Mutating a nanobody against a Rhizobiaceae acyl carrier protein

A methionine, greasy and flexible amid glutamates and aspartates, stood out on the largely helical site considered here. The target was an acyl carrier protein from Rhizobiaceae, and the binder was a nanobody (VHH).

Target sequence: MEISGLPSRDASHQERTPIGNSRAEVAGRVREIIIEQLGVDAALAVDDASIVEDLGADSLELAQIVMMIEDEFDVEIPEEAADAITTVGTAIDFVVASTAKS

Starting nanobody: EVQLVESGGGLVQPGGSLRLSCAASGSVLSRNPTAWYRQAPGKGRELVAGISSRGRTVYADSVKGRFTISRDNAKNTLYLQMNSLRPEDTAVYYCAFVGRNERLGRHVQYWGQGTLVTVSS

Co-folded model of the target and the binder:
Amino acid sequence: MEISGLPSRDASHQERTPIGNSRAEVAGRVREIIIEQLGVDAALAVDDASIVEDLGADSLELAQIVMMIEDEFDVEIPEEAADAITTVGTAIDFVVASTAKS
Amino acid sequence: EVQLVESGGGLVQPGGSLRLSCAASGSVLSRNPTAWYRQAPGKGRELVAGISSRGRTVYADSVKGRFTISRDNAKNTLYLQMNSLRPEDTAVYYCAFVGRNERLGRHVQYWGQGTLVTVSS
């Protein structure tokens, strides 16, 4: 029986739970922002890559990236949390945690 | 398709003012952070000012207190008010944003063609 009484999901009963975006979806969108903003090769934007040290962002560019992430995901990143965003992976992890609260 | 068209550049004396405009297609400014960049002769392109879709602004230290980024969502226009201009502000100024390109299915950075600002006596 393929039809359920609730047509909300065909087979993916829980993959789109209302708790937020998957880490994979967030990672893809965060990496795209960083790559396009800094003009770097996508292969360099791995989770362990330091946004400043490895990808060459200065402090203004990092602040802009943070603002773009806030807008993309409709989250607020306080200064203290923004200071902790040092690698591509930490940016992804913060967004995942923040969208799970919302 | 996305279009960004800068205007308002020109020759101005040190201490003068200019207001740059960037006309954007669609609802780009209300849904995306946007920014002004500049590129001086012999230098790379640098971020000057950015504004989020919520109105949060950031500025390069070299322009704080002199430049103001703003936008008018009803006119789909991004502005850069430049006061107290100095010779080192001479550059081609670009507006830019990163947005999702539906055809490519990914984020792409879009640029205008640039408008030249020359600060010289």

That methionine was the target's Met67. Numbering runs sequentially along each chain, without an antibody scheme, and every mutation was in the nanobody. All structures were computed, and each outcome came from comparing how favorably the predicted interfaces were rated, so nothing here was measured. The starting nanobody, which could not be placed on the target with confidence, was the first working design.

1. P33I, in CDR1, lowered predicted affinity. Isoleucine replaced a rigid ring with a branched hydrophobic side chain, but neither version had a dependable pose, so no contact could explain the loss. Pro33 stayed.

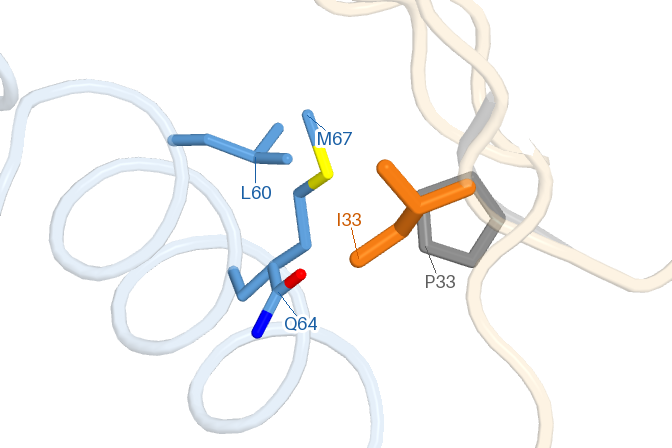
P33I near target Leu60, Gln64 and Met67, with the old binder laid onto the new pose, the old side chain gray, the new one orange and target residues blue. The close-ups each come from a single predicted structure, whose polar contacts are dashed; only those that persist from model to model count as bonds in the text.

2. V58F+Y59V, in CDR2, gave a predicted loss and was dropped. The pair effectively moved an aromatic ring one position along the chain. With the docking uncertain before and after, I could not attribute the result to either mutation.

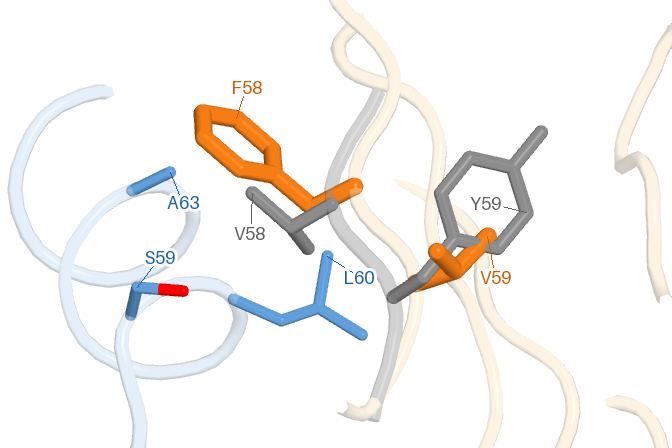
V58F+Y59V near target Ser59, Leu60 and Ala63, with the old binder laid onto the new pose.

3. V98T, at the base of CDR3, left predicted binding essentially unchanged. Threonine has nearly the shape of valine, with a hydroxyl replacing a methyl group, which may be why it was tolerated. The pose remained unsettled, and Val98 was kept.

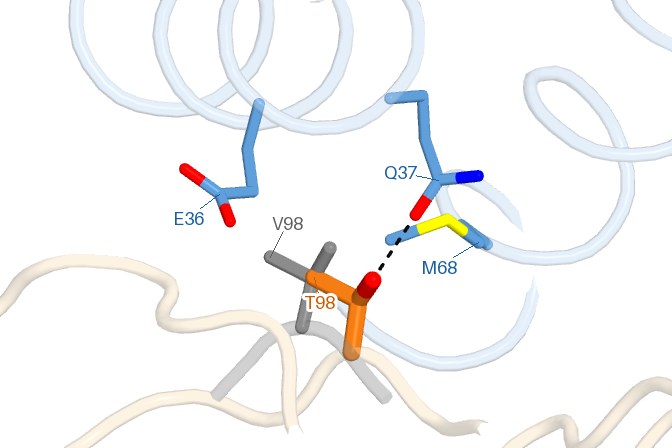
V98T beside target Glu36, Gln37 and Met68.

4. With V98D, predicted affinity fell. A negative charge is plausibly a poor match for so acidic a target, although there was no trustworthy pose against which to check that inference. The starting sequence remained the working design.

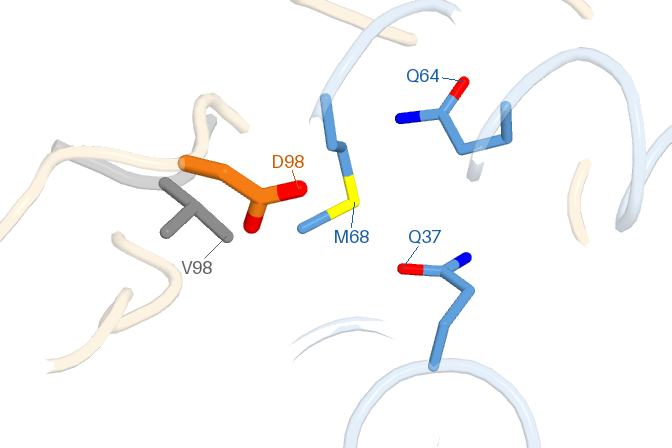
V98D near target Gln37, Gln64 and Met68, with the old binder laid onto the new pose.

5. R54I, in CDR2, reduced predicted binding and was set aside. Giving up a positive charge may have weakened the attraction to the acidic surface, but again the placement was too uncertain to identify a partner.

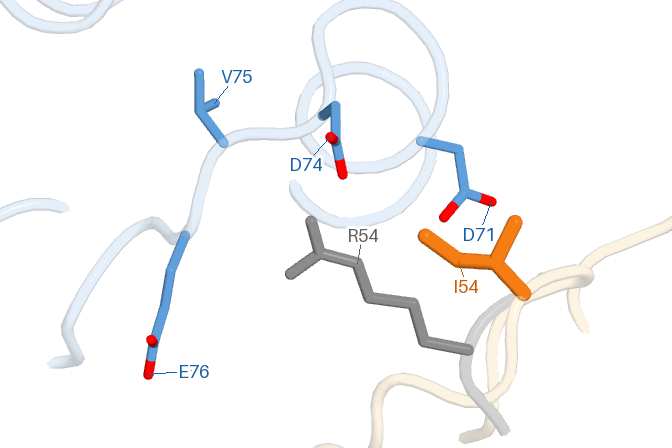
R54I beside target Asp71, Asp74, Val75 and Glu76.

6. S53R, also in CDR2, raised predicted affinity. The nanobody now settled into a well-defined pose, with its Arg53 lying against target Asp71. The backbone of Arg53 hydrogen-bonded to that aspartate, and the arginine also bonded to the aspartate's backbone. A long, positive side chain probably suited this acidic helix end better than a short serine did. This variant became the working design.

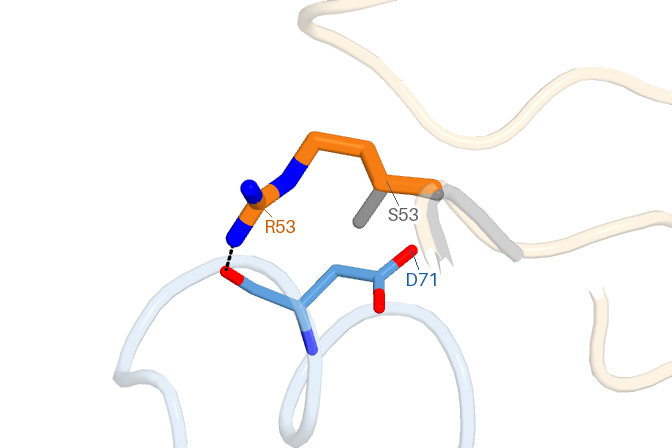
S53R beside target Asp71.

7. S52T+R54I, on either side of the new arginine, brought a large predicted loss. In the working design, binder Ser52 rested against target Met67, while binder Arg54 formed a salt bridge with target Asp74 and a hydrogen bond to the backbone of target Val75. The variant no longer docked convincingly and was discarded. Isoleucine can supply neither of those polar interactions through its side chain, but crowding from threonine's extra methyl could also have contributed.

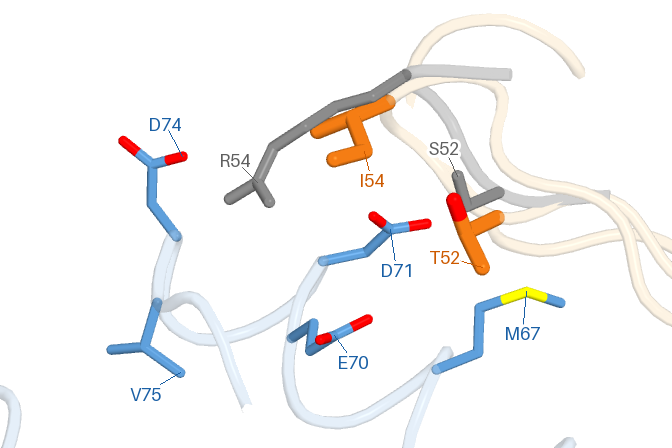
S52T+R54I near target Met67, Glu70, Asp71, Asp74 and Val75, with the variant laid onto the earlier design's pose.

8. R54T alone sent predicted affinity sharply lower. The defined pose disappeared, and with it the links from binder Arg54 to target Asp74 and Val75. Changing this position was thus sufficient for a large loss. Since polar threonine and nonpolar isoleucine both did badly, the likely requirement was positive charge on a side chain long enough to reach the target's loop. Arg54 was retained.

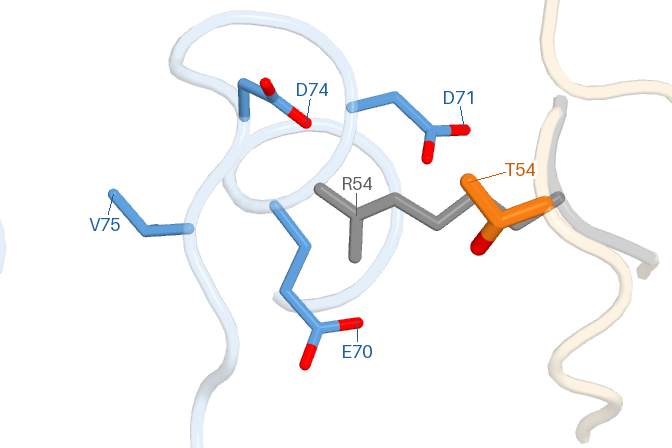
R54T beside target Glu70, Asp71, Asp74 and Val75.

9. Y59L+V98K, spanning CDR2 and CDR3, greatly reduced predicted binding. Binder Tyr59 had only grazed target Leu60, whereas binder Val98 had nestled against target Glu36 and Met68. The variant had no reliable placement and was not kept. Lysine might look attractive next to a glutamate, but this spot may have been too snug and too nonpolar for it. That would fit the results for V98T and V98D, though Y59L was never tested separately.

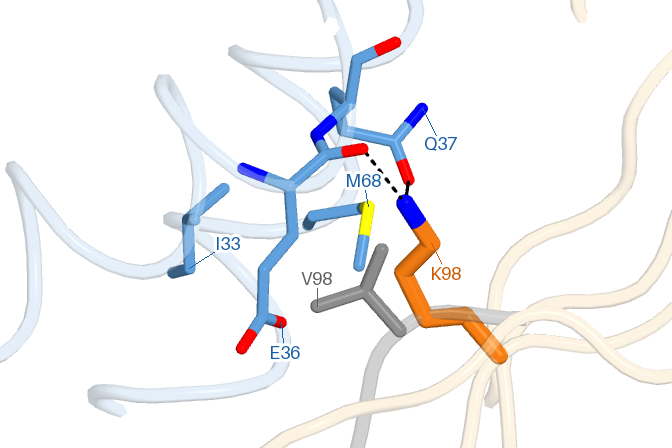
V98K beside target Ile33, Glu36, Gln37 and Met68.

10. G50S, at the start of CDR2, produced a predicted loss. Glycine had made only glancing contact with target Gln64 and Met67, and serine pressed more fully against Gln64. Elsewhere, however, binder Leu47 lost its packing with target Glu61, and binder His107 lost both its contact with target Arg29 and its backbone hydrogen bond to target Glu32. Even this small side chain may have propped the surfaces apart, and Gly50 stayed.

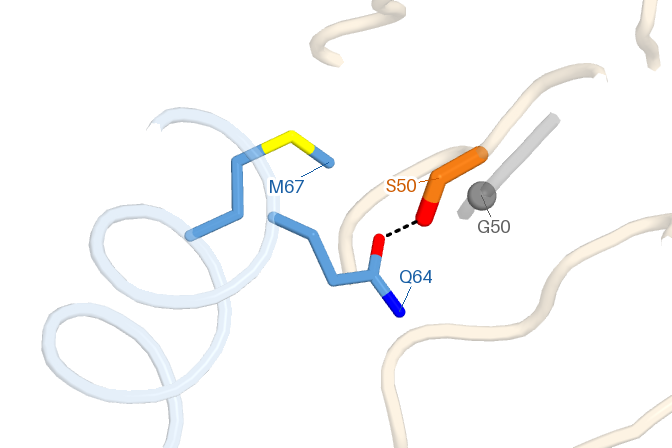
G50S beside target Gln64 and Met67.

11. With Q109M, in CDR3, predicted affinity rose. The hydrogen bond from this position's backbone to target Glu36 survived, and methionine added packing against the same glutamate. Its flexible, nonpolar chain may have fitted the glutamate's methylene groups better than an amide did. Binder Arg54 lost its hydrogen bond to the backbone of target Val75, suggesting that this bond was dispensable. The working design became S53R+Q109M.

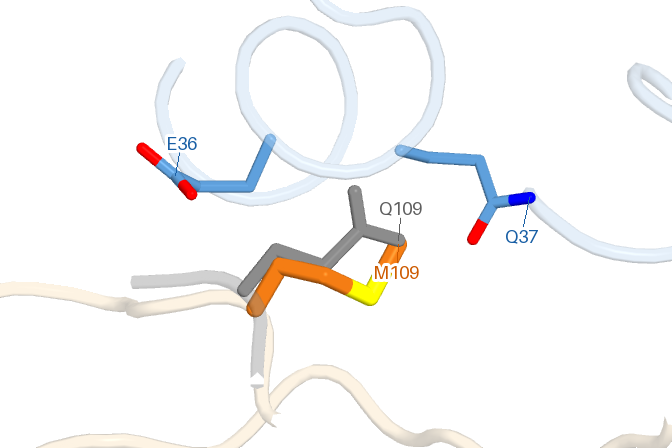
Q109M beside target Glu36 and Gln37.

12. P33T+R54K, in CDR1 and CDR2, gave a large predicted gain. Binder Pro33 had simply leaned against target Met68 and Asp71. Thr33 kept the Met68 packing, hydrogen-bonded to the backbone of target Met67, and bonded to Asp71 through both its side chain and its backbone. Proline has neither a hydroxyl nor a backbone NH, so threonine brought donors that had been missing. Binder Lys54, meanwhile, preserved the salt bridge to target Asp74. The contacts pointed toward Thr33 as the main contributor, but no variant separated the mutations. Both joined the working design.

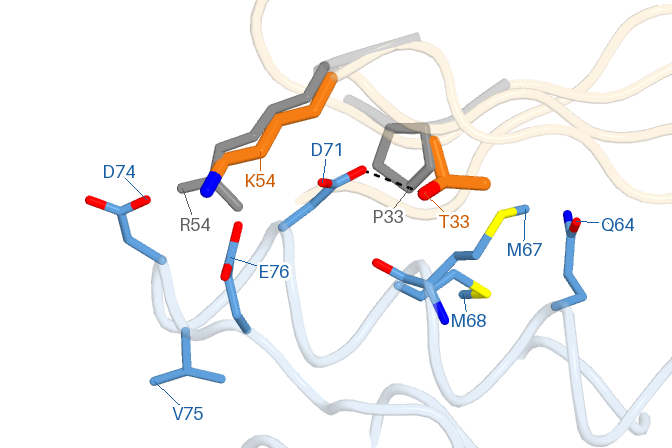
P33T+R54K among target Gln64, Met67, Met68, Asp71, Asp74, Val75 and Glu76.

13. H107Y, in CDR3, made no appreciable difference to predicted affinity. Histidine had sat against target Arg29, Glu32 and Glu72, hydrogen-bonding to both glutamates, with a further bond from its backbone to Glu32. Tyrosine kept most of this, giving up the side-chain bond to Glu32 while reaching target Ile33, and binder Met109 picked up contact with target Gln37. The added packing may have just offset the lost bond. His107 was kept.

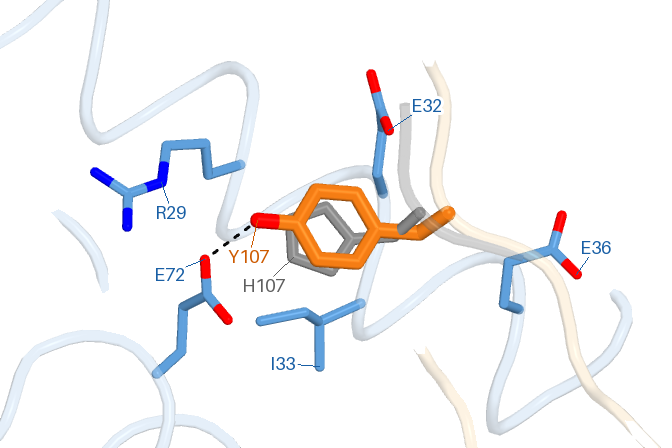
H107Y among target Arg29, Glu32, Ile33, Glu36 and Glu72.

14. R53Y+V58W, both in CDR2, made predicted affinity fall steeply. By this stage binder Arg53 had salt bridges to target Asp71 and Asp74, besides its packing and backbone bond with Asp71, and binder Val58 lay against target Leu60 and Met67. The variant could not be positioned with any certainty and was rejected. Tyrosine removed a well-paired charge, and tryptophan may have been too bulky for the hydrophobic patch. Either could have been responsible.

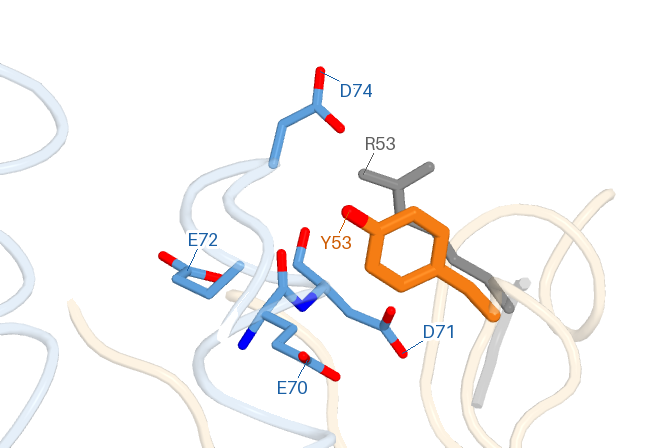
R53Y near target Glu70, Asp71, Glu72 and Asp74, with the variant laid onto the earlier design's pose.

15. G50F, in CDR2, left predicted affinity far lower. Where glycine had just brushed target Gln64 and Met67, phenylalanine gave no credible pose at all. An aromatic ring often pairs well with methionine, but only if there is room. A plain loss with serine and a large one with phenylalanine suggested that there was very little, and the working design kept its glycine.

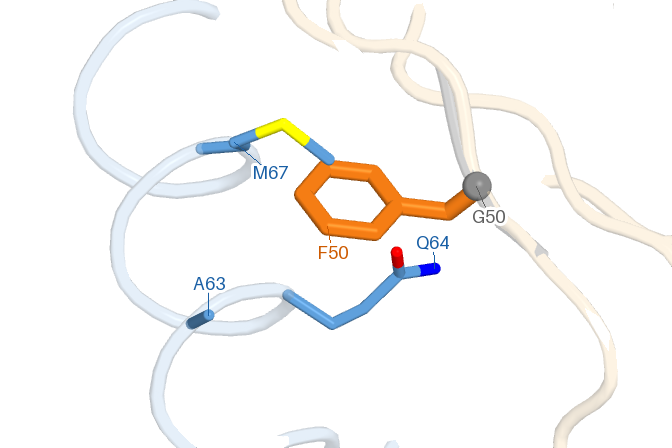
G50F near target Ala63, Gln64 and Met67, with the variant laid onto the earlier design's pose.

16. After H107K, in CDR3, predicted binding was about the same. Lysine formed a salt bridge with target Glu72 and lay along target Glu32 and Ile33, but it lacked histidine's hydrogen bonds to Glu32 and its contact with target Arg29. Binder Thr33 also lost its bond to the backbone of target Met67. The new charge pair apparently did no more than compensate, so the mutation was not adopted.

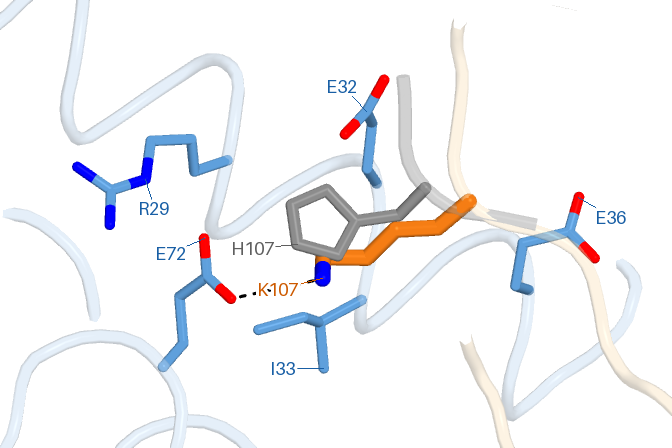
H107K among target Arg29, Glu32, Ile33, Glu36 and Glu72.

17. R106K, one position earlier in CDR3, held predicted affinity roughly level. Arginine and lysine each only skimmed target Glu32. A swap that preserved charge at the edge of the interface presumably had little to disturb, and Arg106 remained.

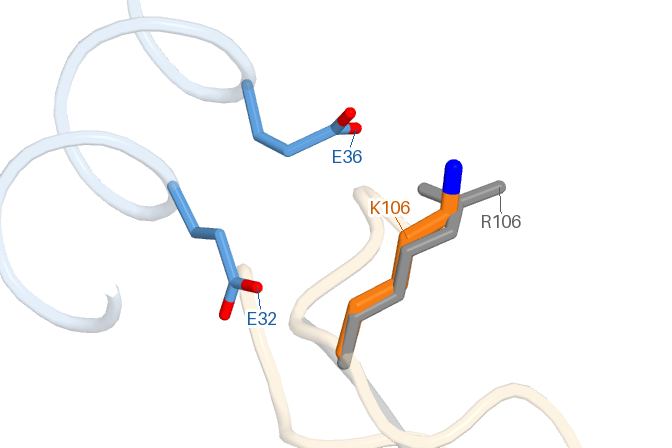
R106K beside target Glu32 and Glu36.

18. R106Y+M109T, both in CDR3, caused a large predicted loss. Locally little looked amiss: binder Tyr106 skimmed target Glu32 as arginine had, and binder Thr109 kept the backbone bond to target Glu36 while adding packing and a side-chain hydrogen bond there. Between them, however, binder His107 lost its backbone bond to Glu32 and its packing against target Glu72. A shifted loop or the missing positive charge may have mattered, but the contacts did not fully explain the size of the drop, and neither mutation was isolated. The variant was discarded.

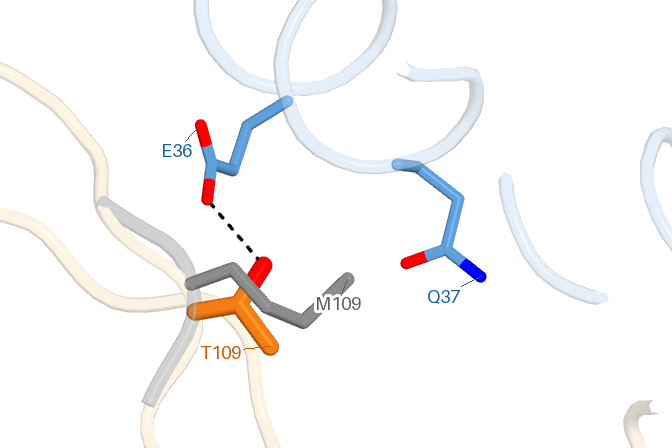
M109T beside target Glu36 and Gln37.

The best design overall was variant 12, carrying P33T+S53R+R54K+Q109M. Its predicted affinity was far higher than that of the starting nanobody, and its interface was modelled with confidence.

Final nanobody: EVQLVESGGGLVQPGGSLRLSCAASGSVLSRNTTAWYRQAPGKGRELVAGISRKGRTVYADSVKGRFTISRDNAKNTLYLQMNSLRPEDTAVYYCAFVGRNERLGRHVMYWGQGTLVTVSS

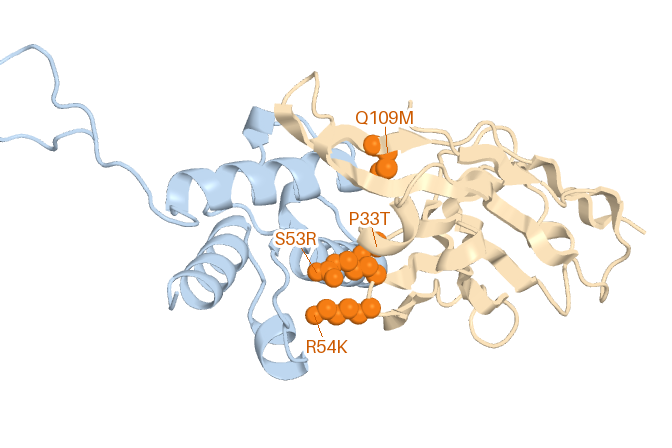
The whole final complex, with the target pale blue, the binder pale orange and the side chains that differ from the start as orange spheres.

Taken together, the predictions favored long, positive side chains in CDR2, facing the target's acidic helix end and the loop after it. Binder Arg53 paired with target Asp71 and Asp74, Lys54 with target Asp74, and the unmutated Arg56 with target Glu70. Nearby, the best design had a small hydrogen-bond donor, Thr33, engaging target Asp71 and the Met67 backbone, although its benefit was seen only together with R54K.

Around the target's Leu60, Met67 and Met68, the favored design used compact or aliphatic residues, namely Leu47, Ser52, Val58 and Val98, with Gly50 apparently leaving room for a close approach. On the other helix, binder Tyr37 hydrogen-bonded to target Gln37, and the backbone of binder Met109 to target Glu36. Methionine was preferred to glutamine there, though its extra packing did not persist in the final model. Binder position 107 accepted histidine, tyrosine or lysine, each making a polar contact with target Glu72, and position 106 accepted arginine or lysine.

The predictions argued against removing the positive charge at binder position 54, adding a side chain at 50, or putting a charge at 98, where the evidence was cleaner for aspartate than for lysine. Aromatics at 58 also looked unfavorable, but were tried only in pairs. Finally, a new local contact was a poor guide by itself, since predicted affinity could still fall when contacts elsewhere, particularly those of binder His107, were lost.